# Mutating a minibinder against a Sphingomonadales transcriptional regulator

The binder covered a patch of a Sphingomonadales transcriptional regulator made of loops, a short strand and helices. Aromatic and aliphatic side chains lay there alongside asparagines and arginines, and one loop offered its backbone for hydrogen bonding.

Target sequence: MFVNHSNRDKALSAWGADAPAWVLVLADACDRTNQRAVASQLDKSGGYVSRLINRSYAGSYPEAEQLVRATLTEEEVVCPLYGQMPLKTCIRNRRRTKSVNWLHAQFAGSCPTCPNNTDRPHEQED

Starting binder, 64 residues: QSGWIRRMLAGSPEEMEEFLEFLAEQGISREEMLSMLDFLLEQFPGDPETERFVREFRELIRRQ

Computed backbone of the complex, before any changes:
Amino acid sequence: MFVNHSNRDKALSAWGADAPAWVLVLADACDRTNQRAVASQLDKSGGYVSRLINRSYAGSYPEAEQLVRATLTEEEVVCPLYGQMPLKTCIRNRRRTKSVNWLHAQFAGSCPTCPNNTDRPHEQED
Amino acid sequence: QSGWIRRMLAGSPEEMEEFLEFLAEQGISREEMLSMLDFLLEQFPGDPETERFVREFRELIRRQ
């Protein structure tokens, strides 16, 4: 009876058997603690987590995926410039908008075309 | 090849001097070099290898 009310069960119900790994990571984190604690960890409002689990979030799912992976996992990537680094460091580097030194410029030149970069492509007319 | 920054951070004093010479050859100013070190600390907060590199490289820049 109560098993059908776990966050993991809610995610599988809303997303289907092929629920993305990051959604299941989110749901399992909520089952270990609670939705409010996880929302606080993500620096988000109380409804954010519930809406992602139930597939009813009106905002960007790609952005939510990055936030969940960067915050709730120890995921690393292999940066062409640095080597092994945390995913959240990679995200911070590729989103930097000011290049005031040579190292910033190296990342600015590499990250836009890097396979690790899943952000929105450069806005060029199709 | 890949991951040259991490290898640089682990570098010997001789490798640091070579890197300083390289940056100078690129026309990079002392002030810009110091800004690069601030960026490295920001990337890897609390990492002993990064802190060692930054401390030692700052001293090398200062002696120039």

All structures and binding effects here were computed, and only experiments could confirm them.

Residues numbered up to 64 belong to the binder, and higher numbers to the target. In the starting model, binder residues 3–6 followed the target's P80–Y82 loop, F19, F22, L23 and I28 gathered around its W102, and the binder's third helix ran past N101, L103 and R96. Each mutant was compared with the template, the best design up to that point.

## F39Q

F39, in the binder's third helix, lay against target residues R96, L103, H104 and F107. With glutamine there, the mutant ranked far lower than the template and could not be placed reliably on the target. A polar amide was probably a poor substitute for a broad ring beside leucine and phenylalanine.

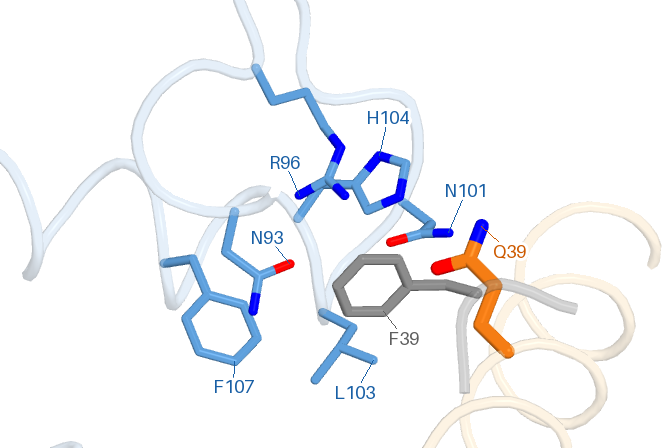
F39Q near the target's R96, L103, H104 and F107, with the old side chain gray, the new one orange and target residues blue. Here and below, any dashes link polar atoms that lie close in one sampled model; some don't hold up in repeat predictions, and the text doesn't count them.

## G3P

G3, just ahead of the first helix, made a backbone hydrogen bond with the target's P80. Proline ranked much lower, and the binding mode became uncertain. Glycine is the most flexible residue, whereas proline is rigid and lacks a backbone NH, so it may have prevented the two backbones from pairing.

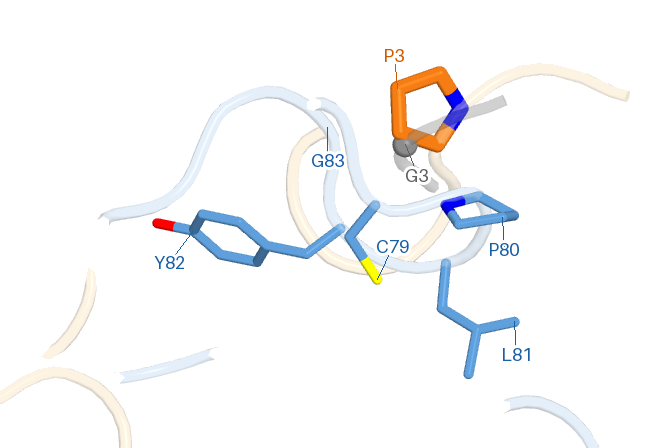
G3P beside target residues C79 to G83.

## G3P and F22I

The same replacement of G3, the partner of P80, was combined with isoleucine at F22, which touched the target's W102. This mutant also ranked far lower, with no dependable placement. Since G3P alone had done as much, the effect of F22I remained unknown.

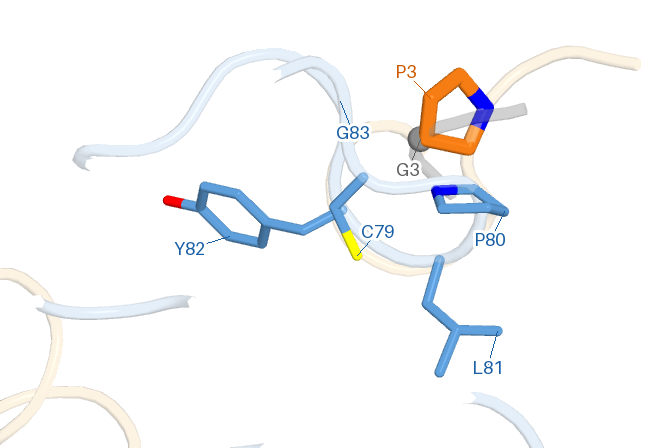
G3P near the target's P80, L81 and Y82.

## S35Q

S35, in the third helix, hydrogen-bonded to the target's N101 through both side chain and backbone. Glutamine sent the design much lower in the ranking and left its position unresolved. Although glutamine can also hydrogen-bond, it was probably too long for such a close approach.

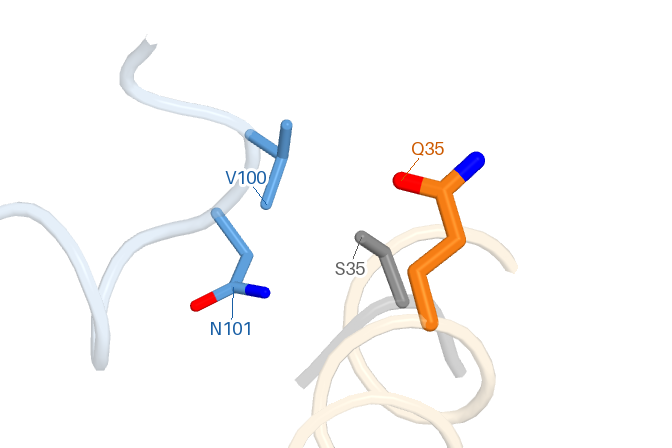
S35Q beside the target's V100 and N101.

## L40V and E42K

L40 rested against the target's L103, while E42 formed a salt bridge with R96 and a backbone hydrogen bond to R92. The double mutant ranked far below the template, and no convincing complex emerged. Valine may have fallen short of L103, or lysine may have been repelled by the arginines.

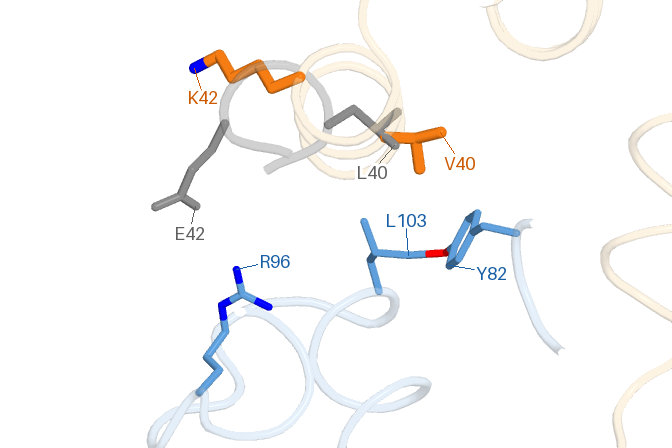
L40V and E42K with the target's Y82, R96 and L103.

## F39V

Valine was tried in place of the ring that met R96, L103, H104 and F107. It ranked much lower and gave no trustworthy arrangement. Taken with F39Q, this suggested that the site needed a large, perhaps aromatic, side chain, and that being nonpolar was not enough.

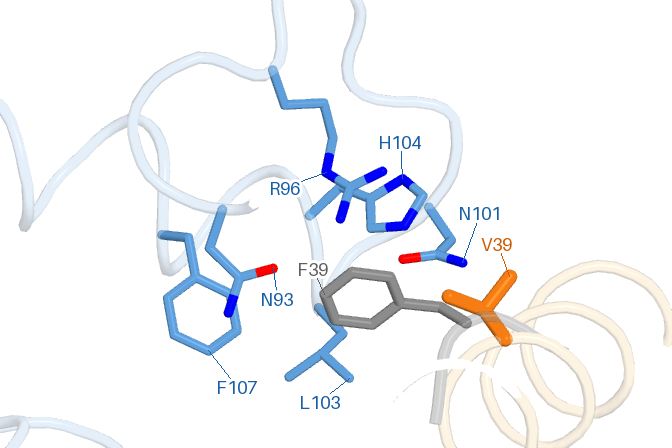
F39V near the target's R96, L103, H104 and F107.

## I28V and V54A

I28, in the loop between the second and third helices, touched the target's W102, while V54, in the fourth helix, had no lasting target contact. The mutant ranked higher and became the template. V28 still met W102, A54 stayed clear of the target, and R6 lost its backbone hydrogen bond with Y82. These contacts did not explain the gain, and neither mutation could be credited alone.

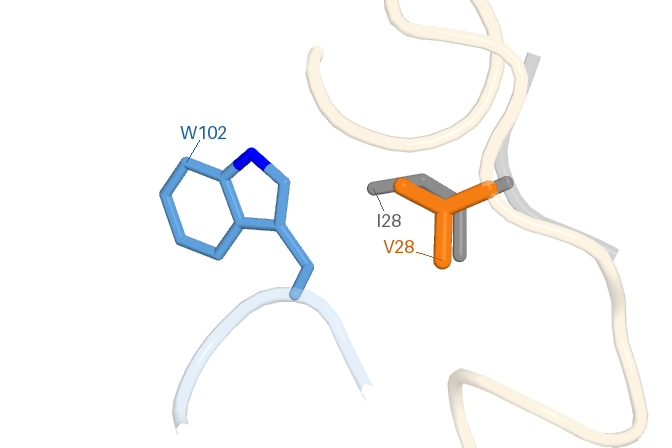
I28V beside the target's W102.

## L9Y

L9, in the first helix, leaned against the target's Y82. Tyrosine ranked far lower, even though it kept that contact, added a hydrogen bond to Y82 and came with the return of R6's backbone bond. The contacts offered no explanation, but they showed that extra hydrogen bonds need not improve a design.

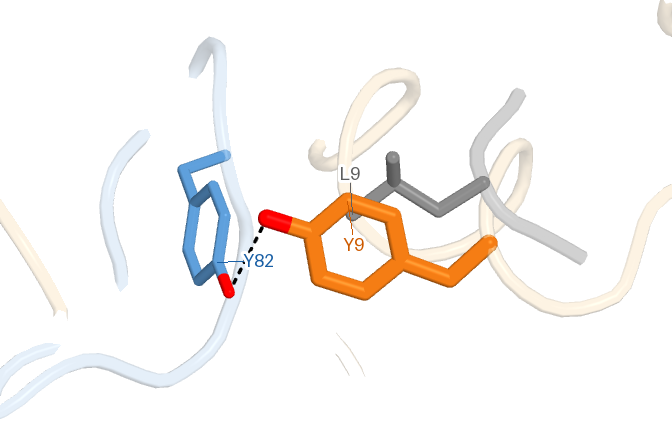
L9Y beside the target's Y82.

## V28L and S35R

V28 touched W102, and S35 hydrogen-bonded to N101. Enlarging both produced a much lower-ranked mutant whose docking was uncertain. As with S35Q, a long side chain at 35 may have crowded N101, though leucine's share could not be separated.

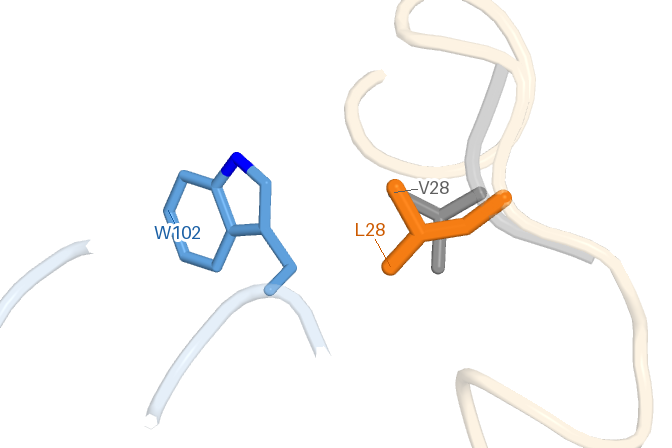
V28L beside the target's W102, with the mutant laid onto the earlier design's pose.

## S2V and G3K

S2 lay against the target's P80, to which G3 was bonded through the backbone. The pair ranked far lower and lacked a reliable fit. Lysine, like proline, restricts the backbone more than glycine does, which could account for both results, but S2V may have contributed.

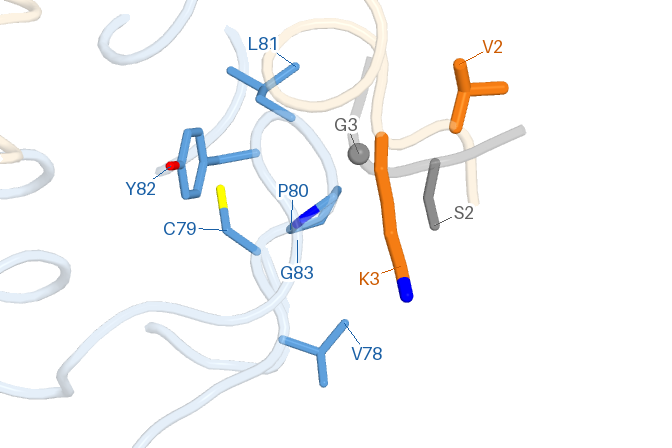
S2V and G3K along target residues V78 to G83.

## W4H and M36F

W4 made a backbone hydrogen bond with L81 and contacted L81, W102 and L103, while M36 touched N101, W102 and L103. The mutant fell far lower in rank, with no credible binding geometry. Either the smaller, more polar histidine or the stiffer phenylalanine could have disturbed this shared hydrophobic cluster.

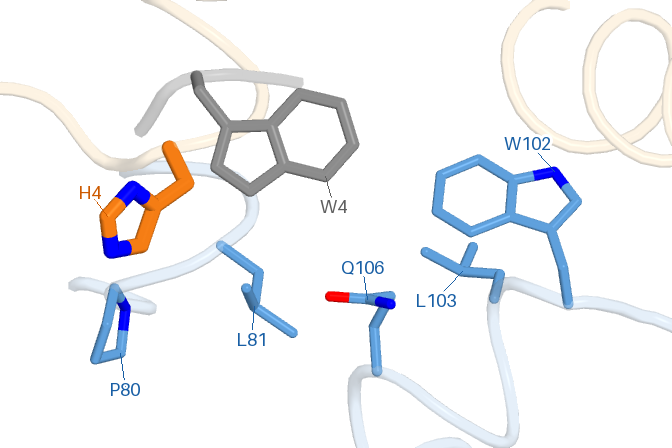
W4H near the target's L81, W102 and L103.

## I5V and E42S

I5 bonded to the backbone of L81 and nestled among L81, Y82 and F107. In this template, E42 only grazed R92. The mutant ranked much lower and could not be positioned with confidence. Valine may have left a gap, or serine may have cost helix stability and a favorable charge near the target's arginines.

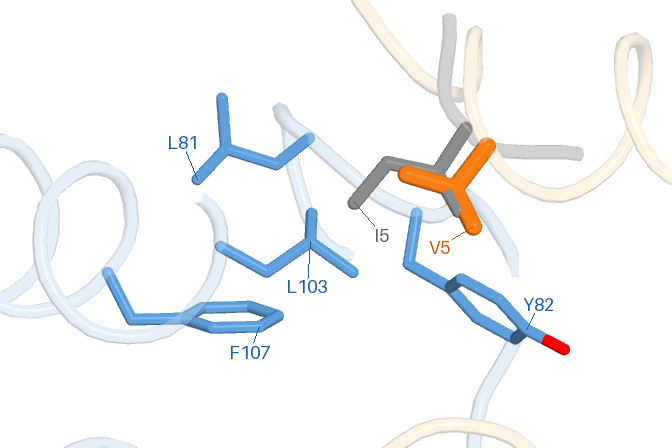
I5V among the target's L81, Y82, L103 and F107.

## G3P and I5L

These mutations altered two residues paired with the target's backbone, G3 with P80 and I5 with L81. A far lower rank followed, again without a settled complex. Proline was a sufficient explanation, so little was learned about leucine at 5.

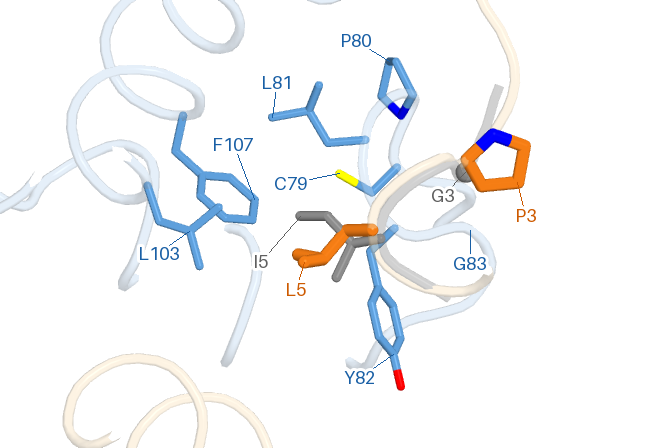
G3P and I5L near the target's P80, L81, Y82 and F107.

## S2I and E32Y

S2 touched P80, while E32, in the third helix, lay against N101 and hydrogen-bonded to the backbone of W102. Together the mutations ranked much lower, and the interface became doubtful. Tyrosine may have been unable to reproduce glutamate's bond, although a branched side chain at 2 was also a suspect.

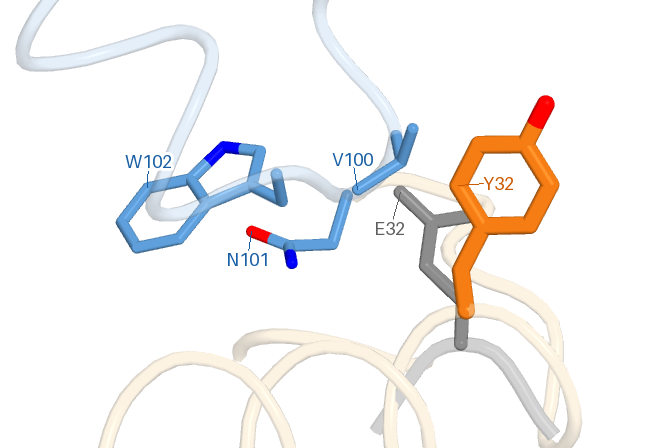
E32Y beside the target's V100, N101 and W102.

## Q26K and E49D

Neither Q26, in the second helix, nor E49, in the fourth, kept a regular contact with the target. This mutant ranked higher and was carried forward as the template. The new residues also stayed off the interface, but Q43 gained a contact with T89 and a hydrogen bond to R92. Any benefit was presumably indirect and could not be assigned to one mutation.

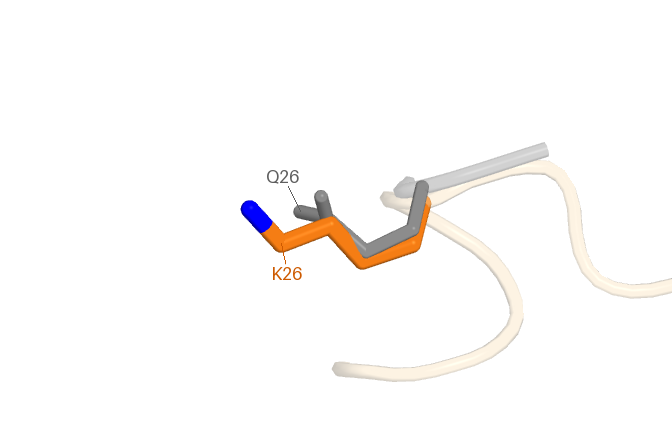
Q26K, with no target residue close enough to be drawn.

## L40E and Q43E

L40 met L103, while Q43 touched T89 and hydrogen-bonded to R92 and N93. With two glutamates, the design ranked far lower and had no well-supported placement. Burying a charge against L103 was probably costly, and glutamate at 43 also lacked glutamine's side-chain hydrogen bond donor.

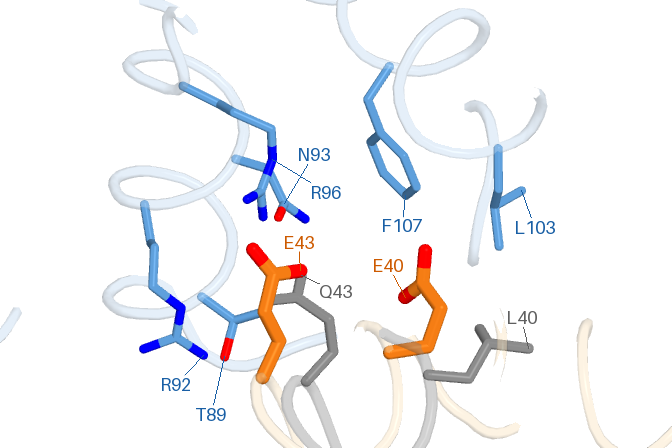
L40E and Q43E near the target's T89, R92, N93 and L103, with the mutant laid onto the earlier design's pose.

## R6H and V28D

In this template, R6 lay against Y82 and hydrogen-bonded to the backbones of Y82 and Q84, while V28 touched W102. The mutant ranked much lower. H6 still met Y82 but made neither bond, and D28 only brushed W102. W4 traded L103 for Q106, and E32 lost its contacts with N101 and W102. Both the shorter reach at 6 and a charge beside the tryptophan may have loosened the interface.

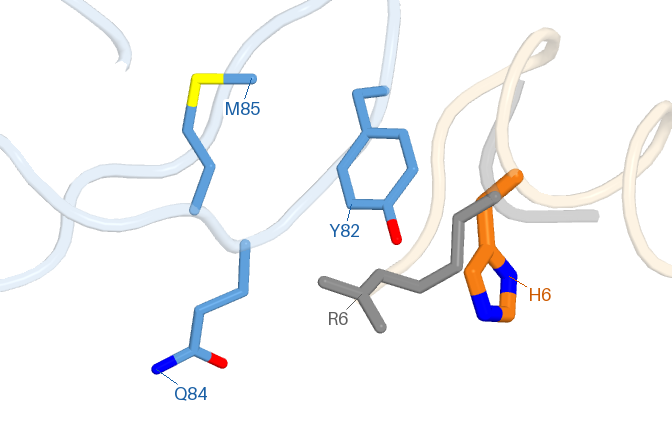
R6H near the target's Y82, Q84 and M85.

## F44M

F44, in the loop after the third helix, sat against the target's Y82, M85 and T89. Methionine ranked higher, making this mutant the template. M44 only skimmed Y82, Q84, M85 and P86, but F39 now reached N93, E42 made a backbone hydrogen bond to R92, and Q43 touched Y82 while losing its bond to R92. The slimmer, flexible side chain may have let the neighboring helix settle more favorably.

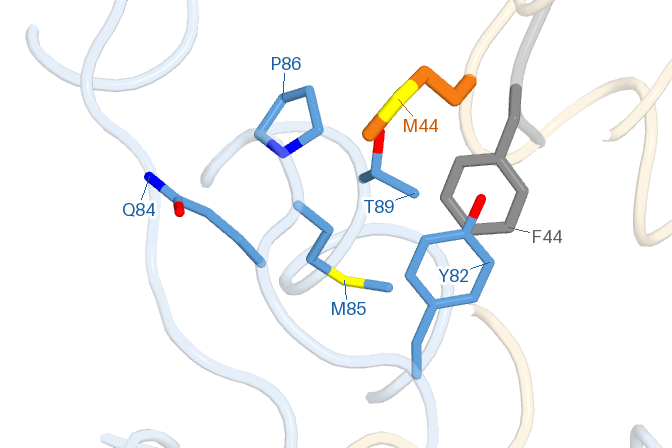
F44M near the target's Y82, Q84, M85, P86 and T89.

## L40F and M44F

L40 contacted L103, and M44 lightly touched Y82, Q84, M85 and P86. Phenylalanine at both ranked far lower, leaving the complex ill defined. Earlier templates had accommodated F44, so an oversized ring at 40 was the likelier cause of the lost fit.

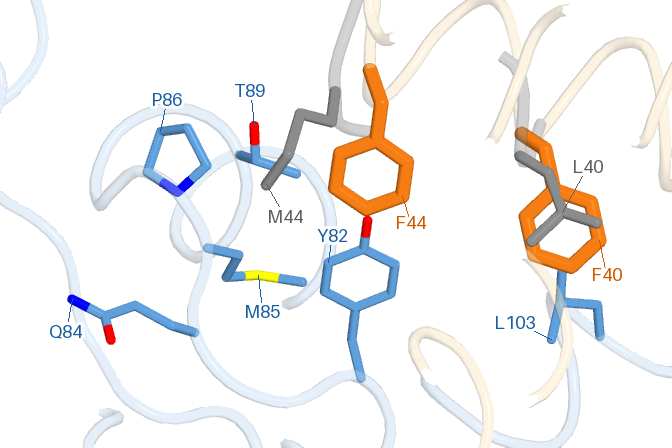
L40F and M44F near the target's Y82, M85, T89 and L103.

## The resulting design

The best design was the F44M mutant, which also carried I28V, V54A, Q26K and E49D. It ranked far higher than the starting binder, and its interface was predicted with confidence.

Final sequence: QSGWIRRMLAGSPEEMEEFLEFLAEKGVSREEMLSMLDFLLEQMPGDPDTERFAREFRELIRRQ

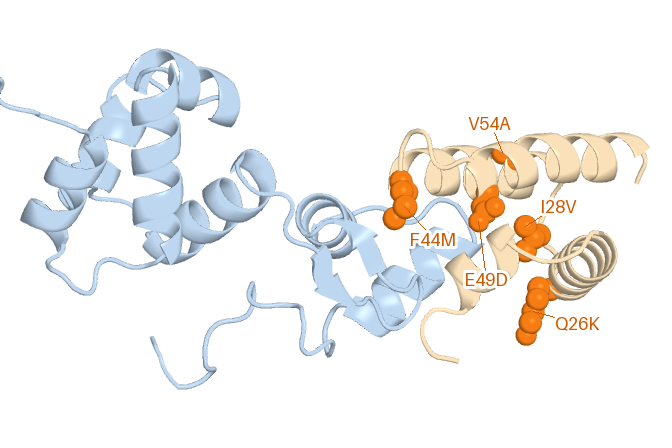
The final complex, with the target pale blue, the binder pale orange and side chains that differ from the start as orange spheres.

## What this target wants from a binder

The predictions favored backbone pairing between binder residues 3–6 and the target's P80–Y82 loop, with glycine at 3 and R6 reaching Q84. They also favored nonpolar cover: W4, I5 and L9 around L81 and Y82, then F19, F22, L23, V28 and M36 around W102, and F39 and L40 against L103. Polar contacts came from E32 and a small S35 near N101, and from Q43 near T89 and N93.

Single mutations gave the clearest guidance, favoring phenylalanine at 39 and methionine at 44 while disfavoring proline at 3, tyrosine at 9 and glutamine at 35. Paired mutations argued more tentatively against acidic residues at 28 and 40, and against resizing L40. Overall, the predictions favored preserving the central contacts and making modest changes at the rim or away from the interface.